Student: How does a small helical binder grip a surface where aromatic rings lie among charged and polar groups, covering the rings without stranding the charges?

The target is Leucine-rich repeat-containing protein 51 from Scleractinia: MNSKNKPKVSSAIDTVNEMYSPLDFSYKCLAGVQDALDEEPRPGPHKVERTEGSGQFKANSIRFCYNAISDLENLSSTLEHILENPLELAWLDLSFNDISNIDKVLLQYPKLKILYLHSNNIEKLSEVDKLAELPELISLTLHGNHIENLPGYKEHIISTLPRLKTLDFISITNQNRAEARLSRERVRKK

The starting minibinder, 63 residues long, is: MKLEELTDTQIVFLAEAAFEKNDIEMLDRIMKEAKFKTPRAEKIAKYYYNIGKKRAEEEKKEQ

Folding the sequences together gives this model.
């Protein structure tokens, strides 16, 4: 048997991590995003490379979950400091924080595809409208916020974000889209 | 593995990984066997347990 022909095999965990090599500041007691500047990221199965000299990370995915972040003030300045290429940000995990506003600063990251905001303090469905200009956003979580309990939660999000493929870790179906379209048309003034 | 010996951080990351892999059996084990030291860690683990079960139920309805 020839070892050269061995299939490339990695564990399921290794495969997922190869696709998403996140810069991980989870569980660091951060009160603001800029507090990450004083922390070392968590180690993972894949080391996130740094640019020589500057020390900026070569990552397109960041985890800030399980902290006490209340707003996204200084997000852009923080990411300019820690990332080699912040415009390539594709996955941002802000879940399990104390965020109350979806800040328009997120529009500075046009390649953002995955945004986790579940288990925060967001109270108004209108906050979702701010995400409508993100051209590549396909996965969003918002459950565990007060807005989840408001009438028309799912319908509002689906109608506002027509390209979204997943909401709250559940695929958006054609029936969901049809129901959201009908709901939006009833709310619109004739 | 003895889940009762894990720290809160380890339990939270295990629950996260189990959710990502659709490992409902591990999520059940965590809720039954883990010894949470803080309410926050328990809340996070319950979250993954609840949404993991909800996602599995929703996917069955779409068959």
């Amino acid at each position: 048997m020839n070892s050269k022909n061995k299939p490339k095999v990695s564990s399921a965990i290794d495969t997922v991590n190869e696709m998403y090599s996140p810069l991980d500041f989870s569980y660091k007691c951060l009160a603001g995003v800029q507090d990450a500047l004083d922390e070392e990221p968590r180690p993972g199965p894949h080391k996130v490379e740094r640019t020589e000299g500057s020390g900026q990370f070569k990552a397109n995915s960041i985890r800030f979950c399980y902290n006490a972040i209340s707003d996204l003030e200084n997000l852009s300045s923080t990411l300019e400091h820690i990332l080699e290429n912040p415009l390539e940000l594709a996955w941002l995990d802000l879940s399990f924080n104390d965020i109350s506003n979806i800040d328009k600063v997120l529009l500075q990251y046009p390649k953002l595809k995955i945004l986790y905001l579940h288990s925060n303090n967001i109270e108004k469905l209108s906050e979702v409208d701010k995400l409508a200009e993100l051209p590549e956003l396909i996965s969003l979580t918002l459950h565990g916020n007060h807005i989840e309990n408001l009438p028309g939660y799912k319908e509002h999000i689906i109608s506002t974000l027509p390209r979204l493929k997943t909401l709250d870790f559940i695929s958006i179906t054609n029936q969901n889209r049809a129901e959201a379209r009908l709901s939006r048309e009833r709310v619109r003034k004739k | 593995m003895k889940l009762e010996e894990l720290t809160d951080t380890q339990i939270v990351f295990l629950a996260e990984a189990a959710f990502e892999k659709n490992d409902i059996e591990m999520l059940d084990r965590i809720m039954k066997e883990a010894k949470f030291k803080t309410p926050r860690a328990e809340k996070i683990a319950k979250y993954y347990y609840n949404i993991g079960k909800k996602r599995a139920e929703e996917e069955k309805k779409e068959q």

Tutor: It faces that surface with helices 1 and 3. Every structure and binding effect here is predicted, and none is measured.

Student: With the start as the current lead, what do F19I, R40M and Y47S do?

Tutor: Together they are predicted to destabilize the complex greatly. In the lead, F19 rests on target F169, R40 hydrogen-bonds to the backbone of target N67 and F96, and Y47 lies against target F96, H118, H143 and F169, hydrogen-bonding to both histidines. The variant has no reliable placement. Losing rings and hydrogen bonds plausibly hurts, but no single edit can be blamed.

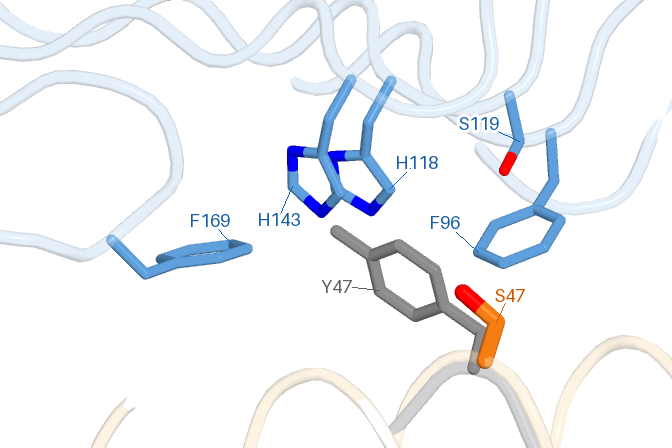
Y47S overlaid on the lead's pose, with the old side chain gray, the new one orange, and target F96, H118, H143 and F169 blue. Only one of the repeated predictions is pictured each time, with dashes for its possible hydrogen bonds; the discussion ignores those that don't recur across predictions.

Student: What about K21F on helix 1?

Tutor: It is predicted to destabilize the complex severely. K21 has no consistent target partner, and the variant's placement is uncertain, so the contacts don't explain the loss.

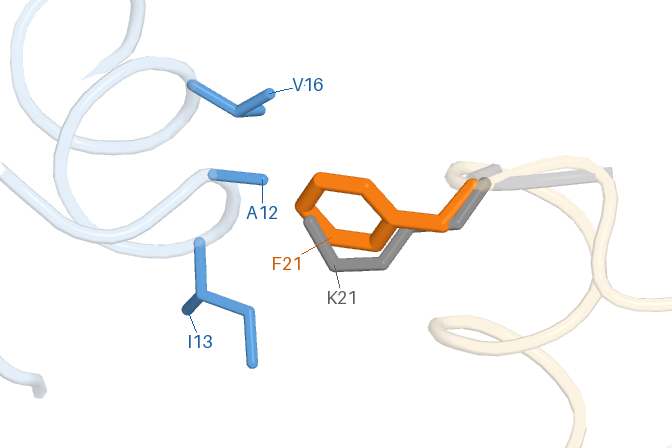
K21F overlaid on the lead's pose, with target A12, I13 and V16.

Student: And D8Y, on the same helix?

Tutor: A large destabilization is predicted. D8 only grazes target Y27. A tyrosine might look like a partner for that ring, but no dependable pose emerges, and the cause is unclear.

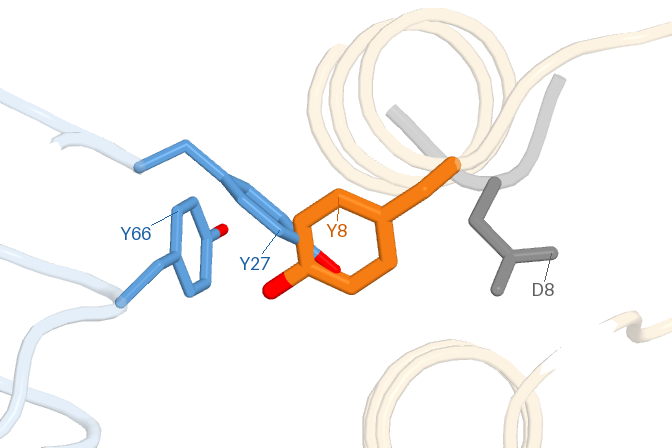
D8Y overlaid on the lead's pose, with target Y27 and Y66.

Student: How does the trial with F19I, K54R and R55K fare?

Tutor: It is predicted to destabilize the complex sharply. Beforehand, F19 sits on target F169, R55 brushes that ring, and K54 leans on target I170. Afterward, the binder cannot be placed with confidence. The charges are preserved, so side-chain shape probably matters somewhere in this group.

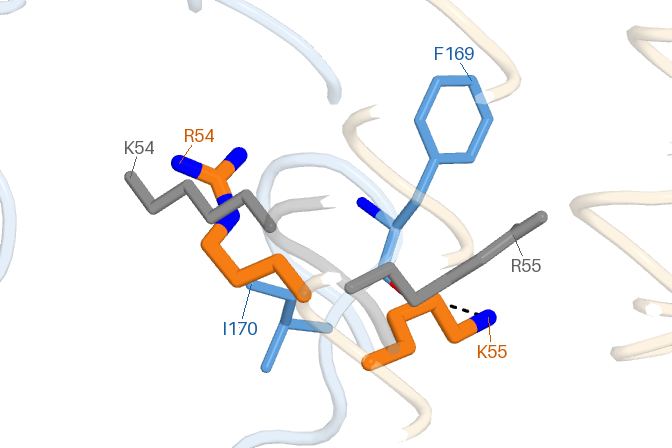
R55K and K54R, with target F169 and I170.

Student: What happens with I44M on helix 3?

Tutor: This is predicted to destabilize the complex greatly. I44 nestles against target Y66 and F96, while M44 has no trustworthy contacts. Both are hydrophobic, so these rings seem to prefer compact, branched isoleucine to a longer, flexible chain.

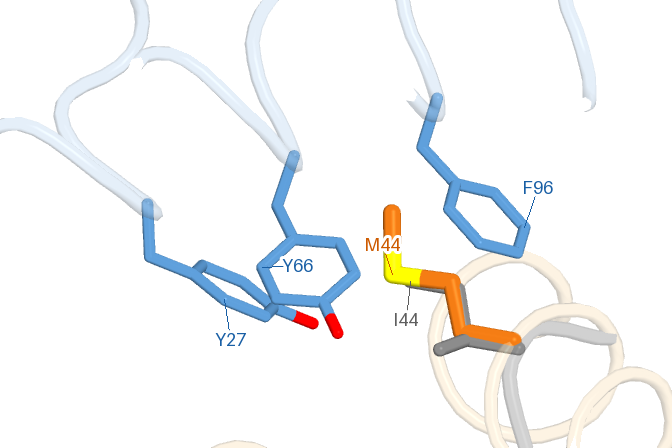
I44M overlaid on the lead's pose, with target Y27, Y66 and F96.

Student: And Y47F, I51M and K54L together?

Tutor: The combination is predicted to destabilize the complex strongly, leaving the pose unresolved. It removes the Y47 hydroxyl near target H118 and H143, reshapes I51 where it skims target H143, D168 and F169, and drops the K54 charge beside target I170. This trial cannot separate those effects.

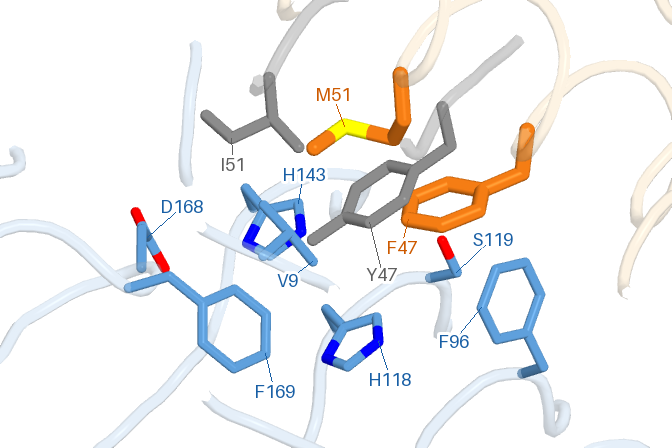
Y47F and I51M, with target F96, H118, H143, D168 and F169.

Student: What do E20F and E62H do?

Tutor: They are predicted to stabilize the complex, and both enter the current lead. E20 has no lasting contact, whereas F20 meets target Y116 and F169. Binder position 62 only brushes target T173 either way. The added aromatic packing is the likelier cause, though it isn't isolated.

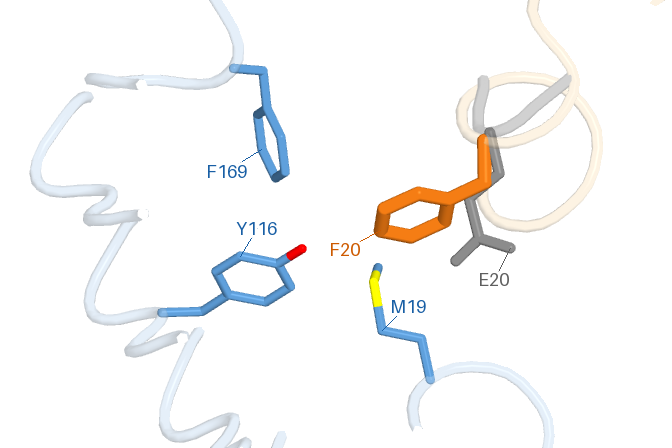
E20F, with target M19, Y116 and F169.

Student: What about H62L?

Tutor: Predicted stability is about the same, so H62 stays. Leucine, like histidine, hardly reaches target T173, which suggests there is little surface to bury here.

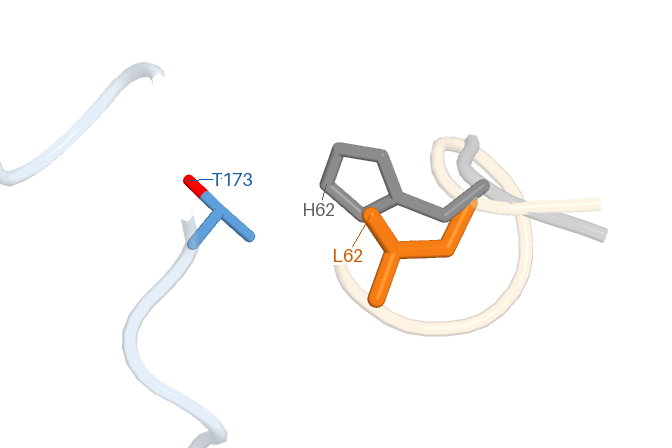
H62L, with target T173.

Student: And F20W?

Tutor: It is predicted to leave stability essentially unchanged, and the lead keeps F20. The larger ring retains target Y116 and F169 and adds target V16. Elsewhere, binder T9 loses target Y27, while binder E16 is no longer near the like charge of target D93. Gains and losses may cancel.

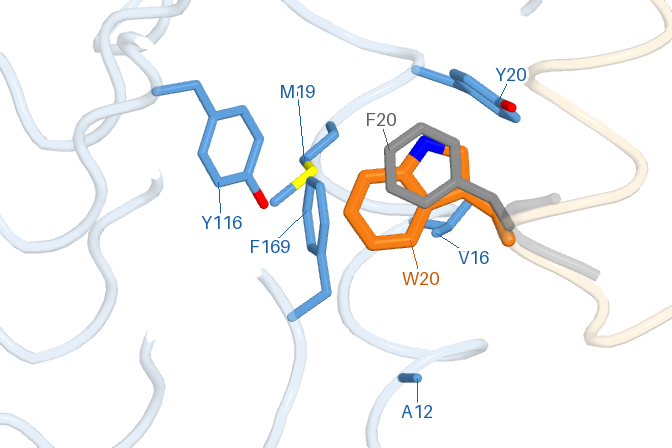
F20W, with target V16, Y116 and F169.

Student: What does Y47F do alone?

Tutor: It is predicted to stabilize the complex and joins the current lead. In the preceding lead, Y47 contacts target F96, H118 and H143 but lacks its starting hydrogen bonds. F47 keeps those neighbors and adds target F169. Burying an unpaired hydroxyl is costly, which may explain the gain. The earlier loss with this edit therefore probably involves its companions or that different background.

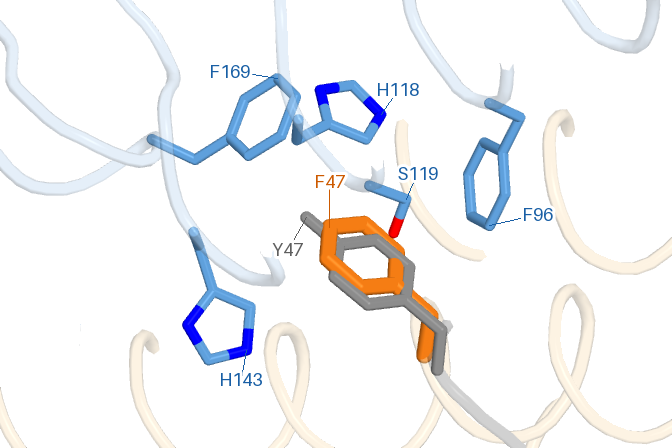
Y47F, with target F96, H118, H143 and F169.

Student: How about F19L?

Tutor: The prediction is a severe destabilization. F19 lies against target F169, and with leucine the binder finds no convincing pose. This edit stands alone, so it suggests that a smaller aliphatic group cannot replace the ring's broad face.

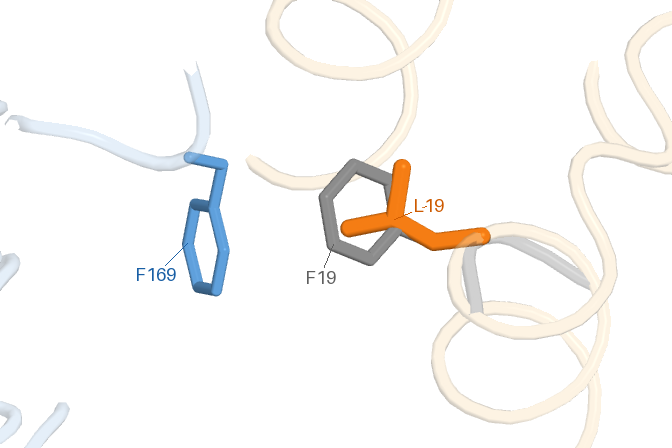
F19L overlaid on the lead's pose, with target F169.

Student: What comes of E16W with I51R?

Tutor: The pair is predicted to destabilize the complex heavily. E16 forms a salt bridge with target R63 and a hydrogen bond with target Y66, and I51 rests on target F169. The new contacts are uncertain, but tryptophan cannot keep the salt bridge, and arginine brings charge to a nonpolar contact. Either could be responsible.

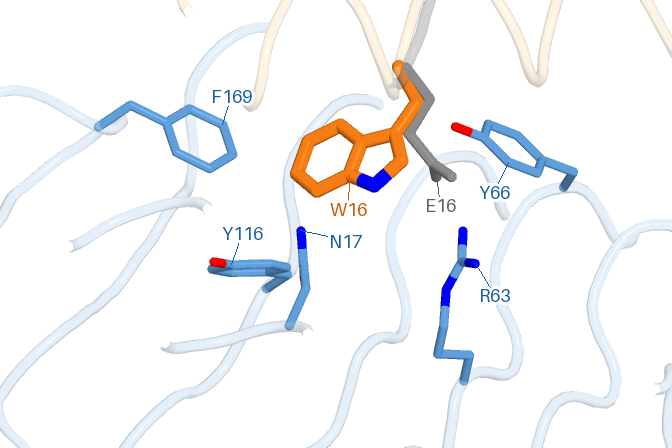
E16W overlaid on the lead's pose, with target R63, Y66 and Y116.

Student: And E58K?

Tutor: It is predicted to destabilize the complex greatly. E58 lies along target I170, and the variant has no reliable pose. That contact doesn't explain a charge preference, though lysine might repel the binder's own K54 and R55, a helical turn away.

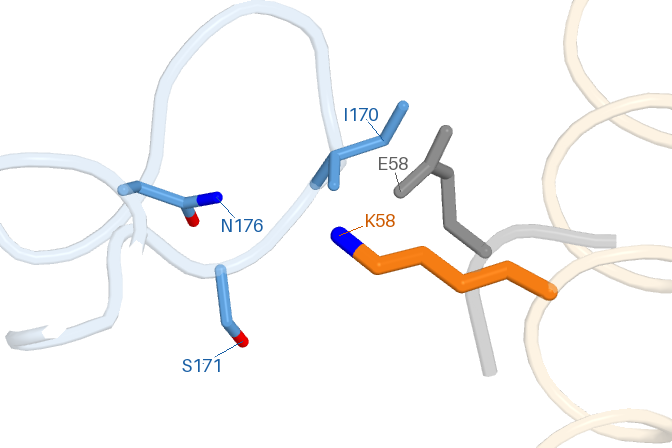
E58K overlaid on the lead's pose, with target I170, S171 and N176.

Student: What about F19Q, F20D and K54D?

Tutor: They are predicted to destabilize the complex drastically. In the lead, F19 meets target F169, F20 meets target I13, Y116 and F169, and K54 meets target I170. The variant's placement is unresolved. Polar and acidic replacements probably cover this nonpolar patch poorly, though their separate costs are unknown.

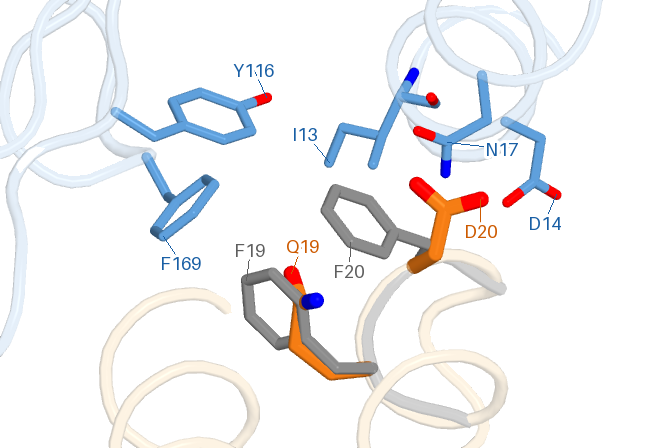
F20D and F19Q overlaid on the lead's pose, with target I13, Y116 and F169.

Student: How do I24L, I51M and H62N fare?

Tutor: This set is predicted to stabilize the complex, and all three pass into the current lead. Where I51 engages target F169, M51 also reaches target H143. Position 24, on binder helix 2, has no steady contact before or after, and N62 grazes target S171 and T173, where H62 by now has no regular partner. Methionine's reach is a plausible explanation, but the credit belongs to the set.

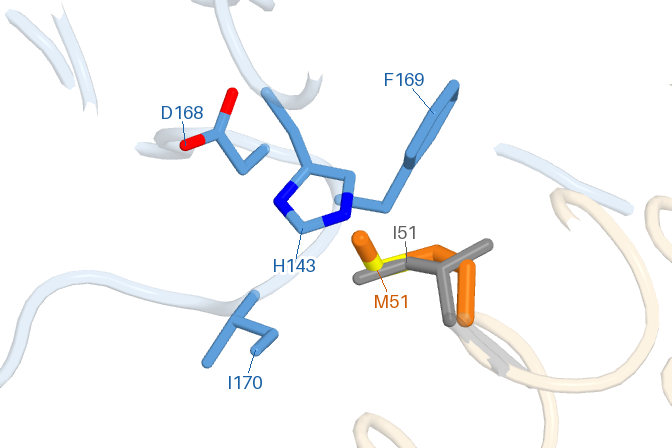
I51M, with target H143, D168, F169 and I170.

Student: And T9W with V12F?

Tutor: They are predicted to destabilize the complex strongly. W9 keeps threonine's contact with target Y27 and adds target R42, while F12, like valine, meets target Y27 and Y66. However, binder F13 loses target R42. The bulkier rings may disturb an already snug fit.

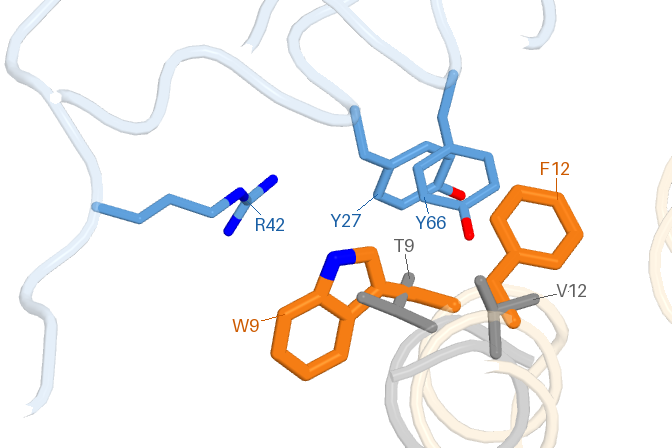
T9W and V12F, with target Y27, R42 and Y66.

Student: What does F20M do?

Tutor: Little change in stability is predicted, so F20 stays. Methionine keeps target F169 but gives up target I13. Binder F47 and M51 lose target F169, while binder K54 trades packing against target I170 for a salt bridge with target E148, which may compensate.

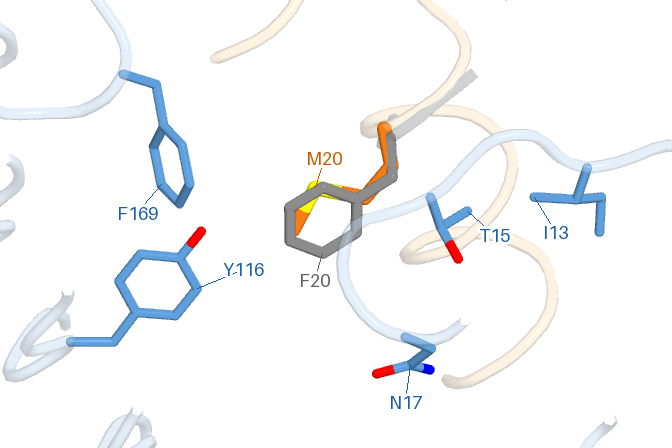
F20M, with target I13, Y116 and F169.

Student: Which design ranks highest overall?

Tutor: The one carrying E20F, I24L, Y47F, I51M and E62N, which together are predicted to stabilize the complex greatly relative to the start. Its interface is modelled with confidence, and its sequence is: MKLEELTDTQIVFLAEAAFFKNDLEMLDRIMKEAKFKTPRAEKIAKFYYNMGKKRAEEEKKNQ

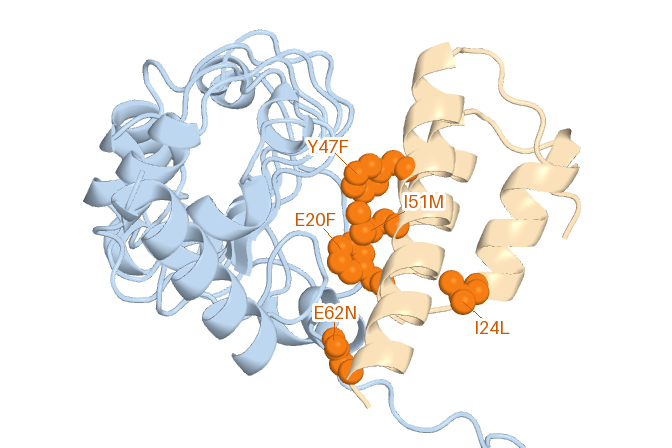
The final complex, with the target pale blue, the binder pale orange, and side chains that differ from the start as orange spheres.

Student: So what does this target want from a binder?

Tutor: The predictions favor nonpolar cover around target F169: phenylalanine at binder 19, a sizeable hydrophobic residue at 20, where phenylalanine, tryptophan and methionine fare alike, and phenylalanine over tyrosine at 47. Binder M51 fits there too, though its own contribution isn't isolated. Across target Y27, Y66 and F96, they favor keeping the binder's compact T9, V12 and I44 alongside its aromatic F13 and Y48.

They also favor retaining binder E16 against target R63, binder R40 against the target backbone, and binder K54 and E58 along target I170. Binder position 62 appears tolerant. They disfavor aromatic replacements at binder 8 or 21, enlarging 9 and 12 together, methionine at 44, reversing the charge at 58, and removing the ring at 19.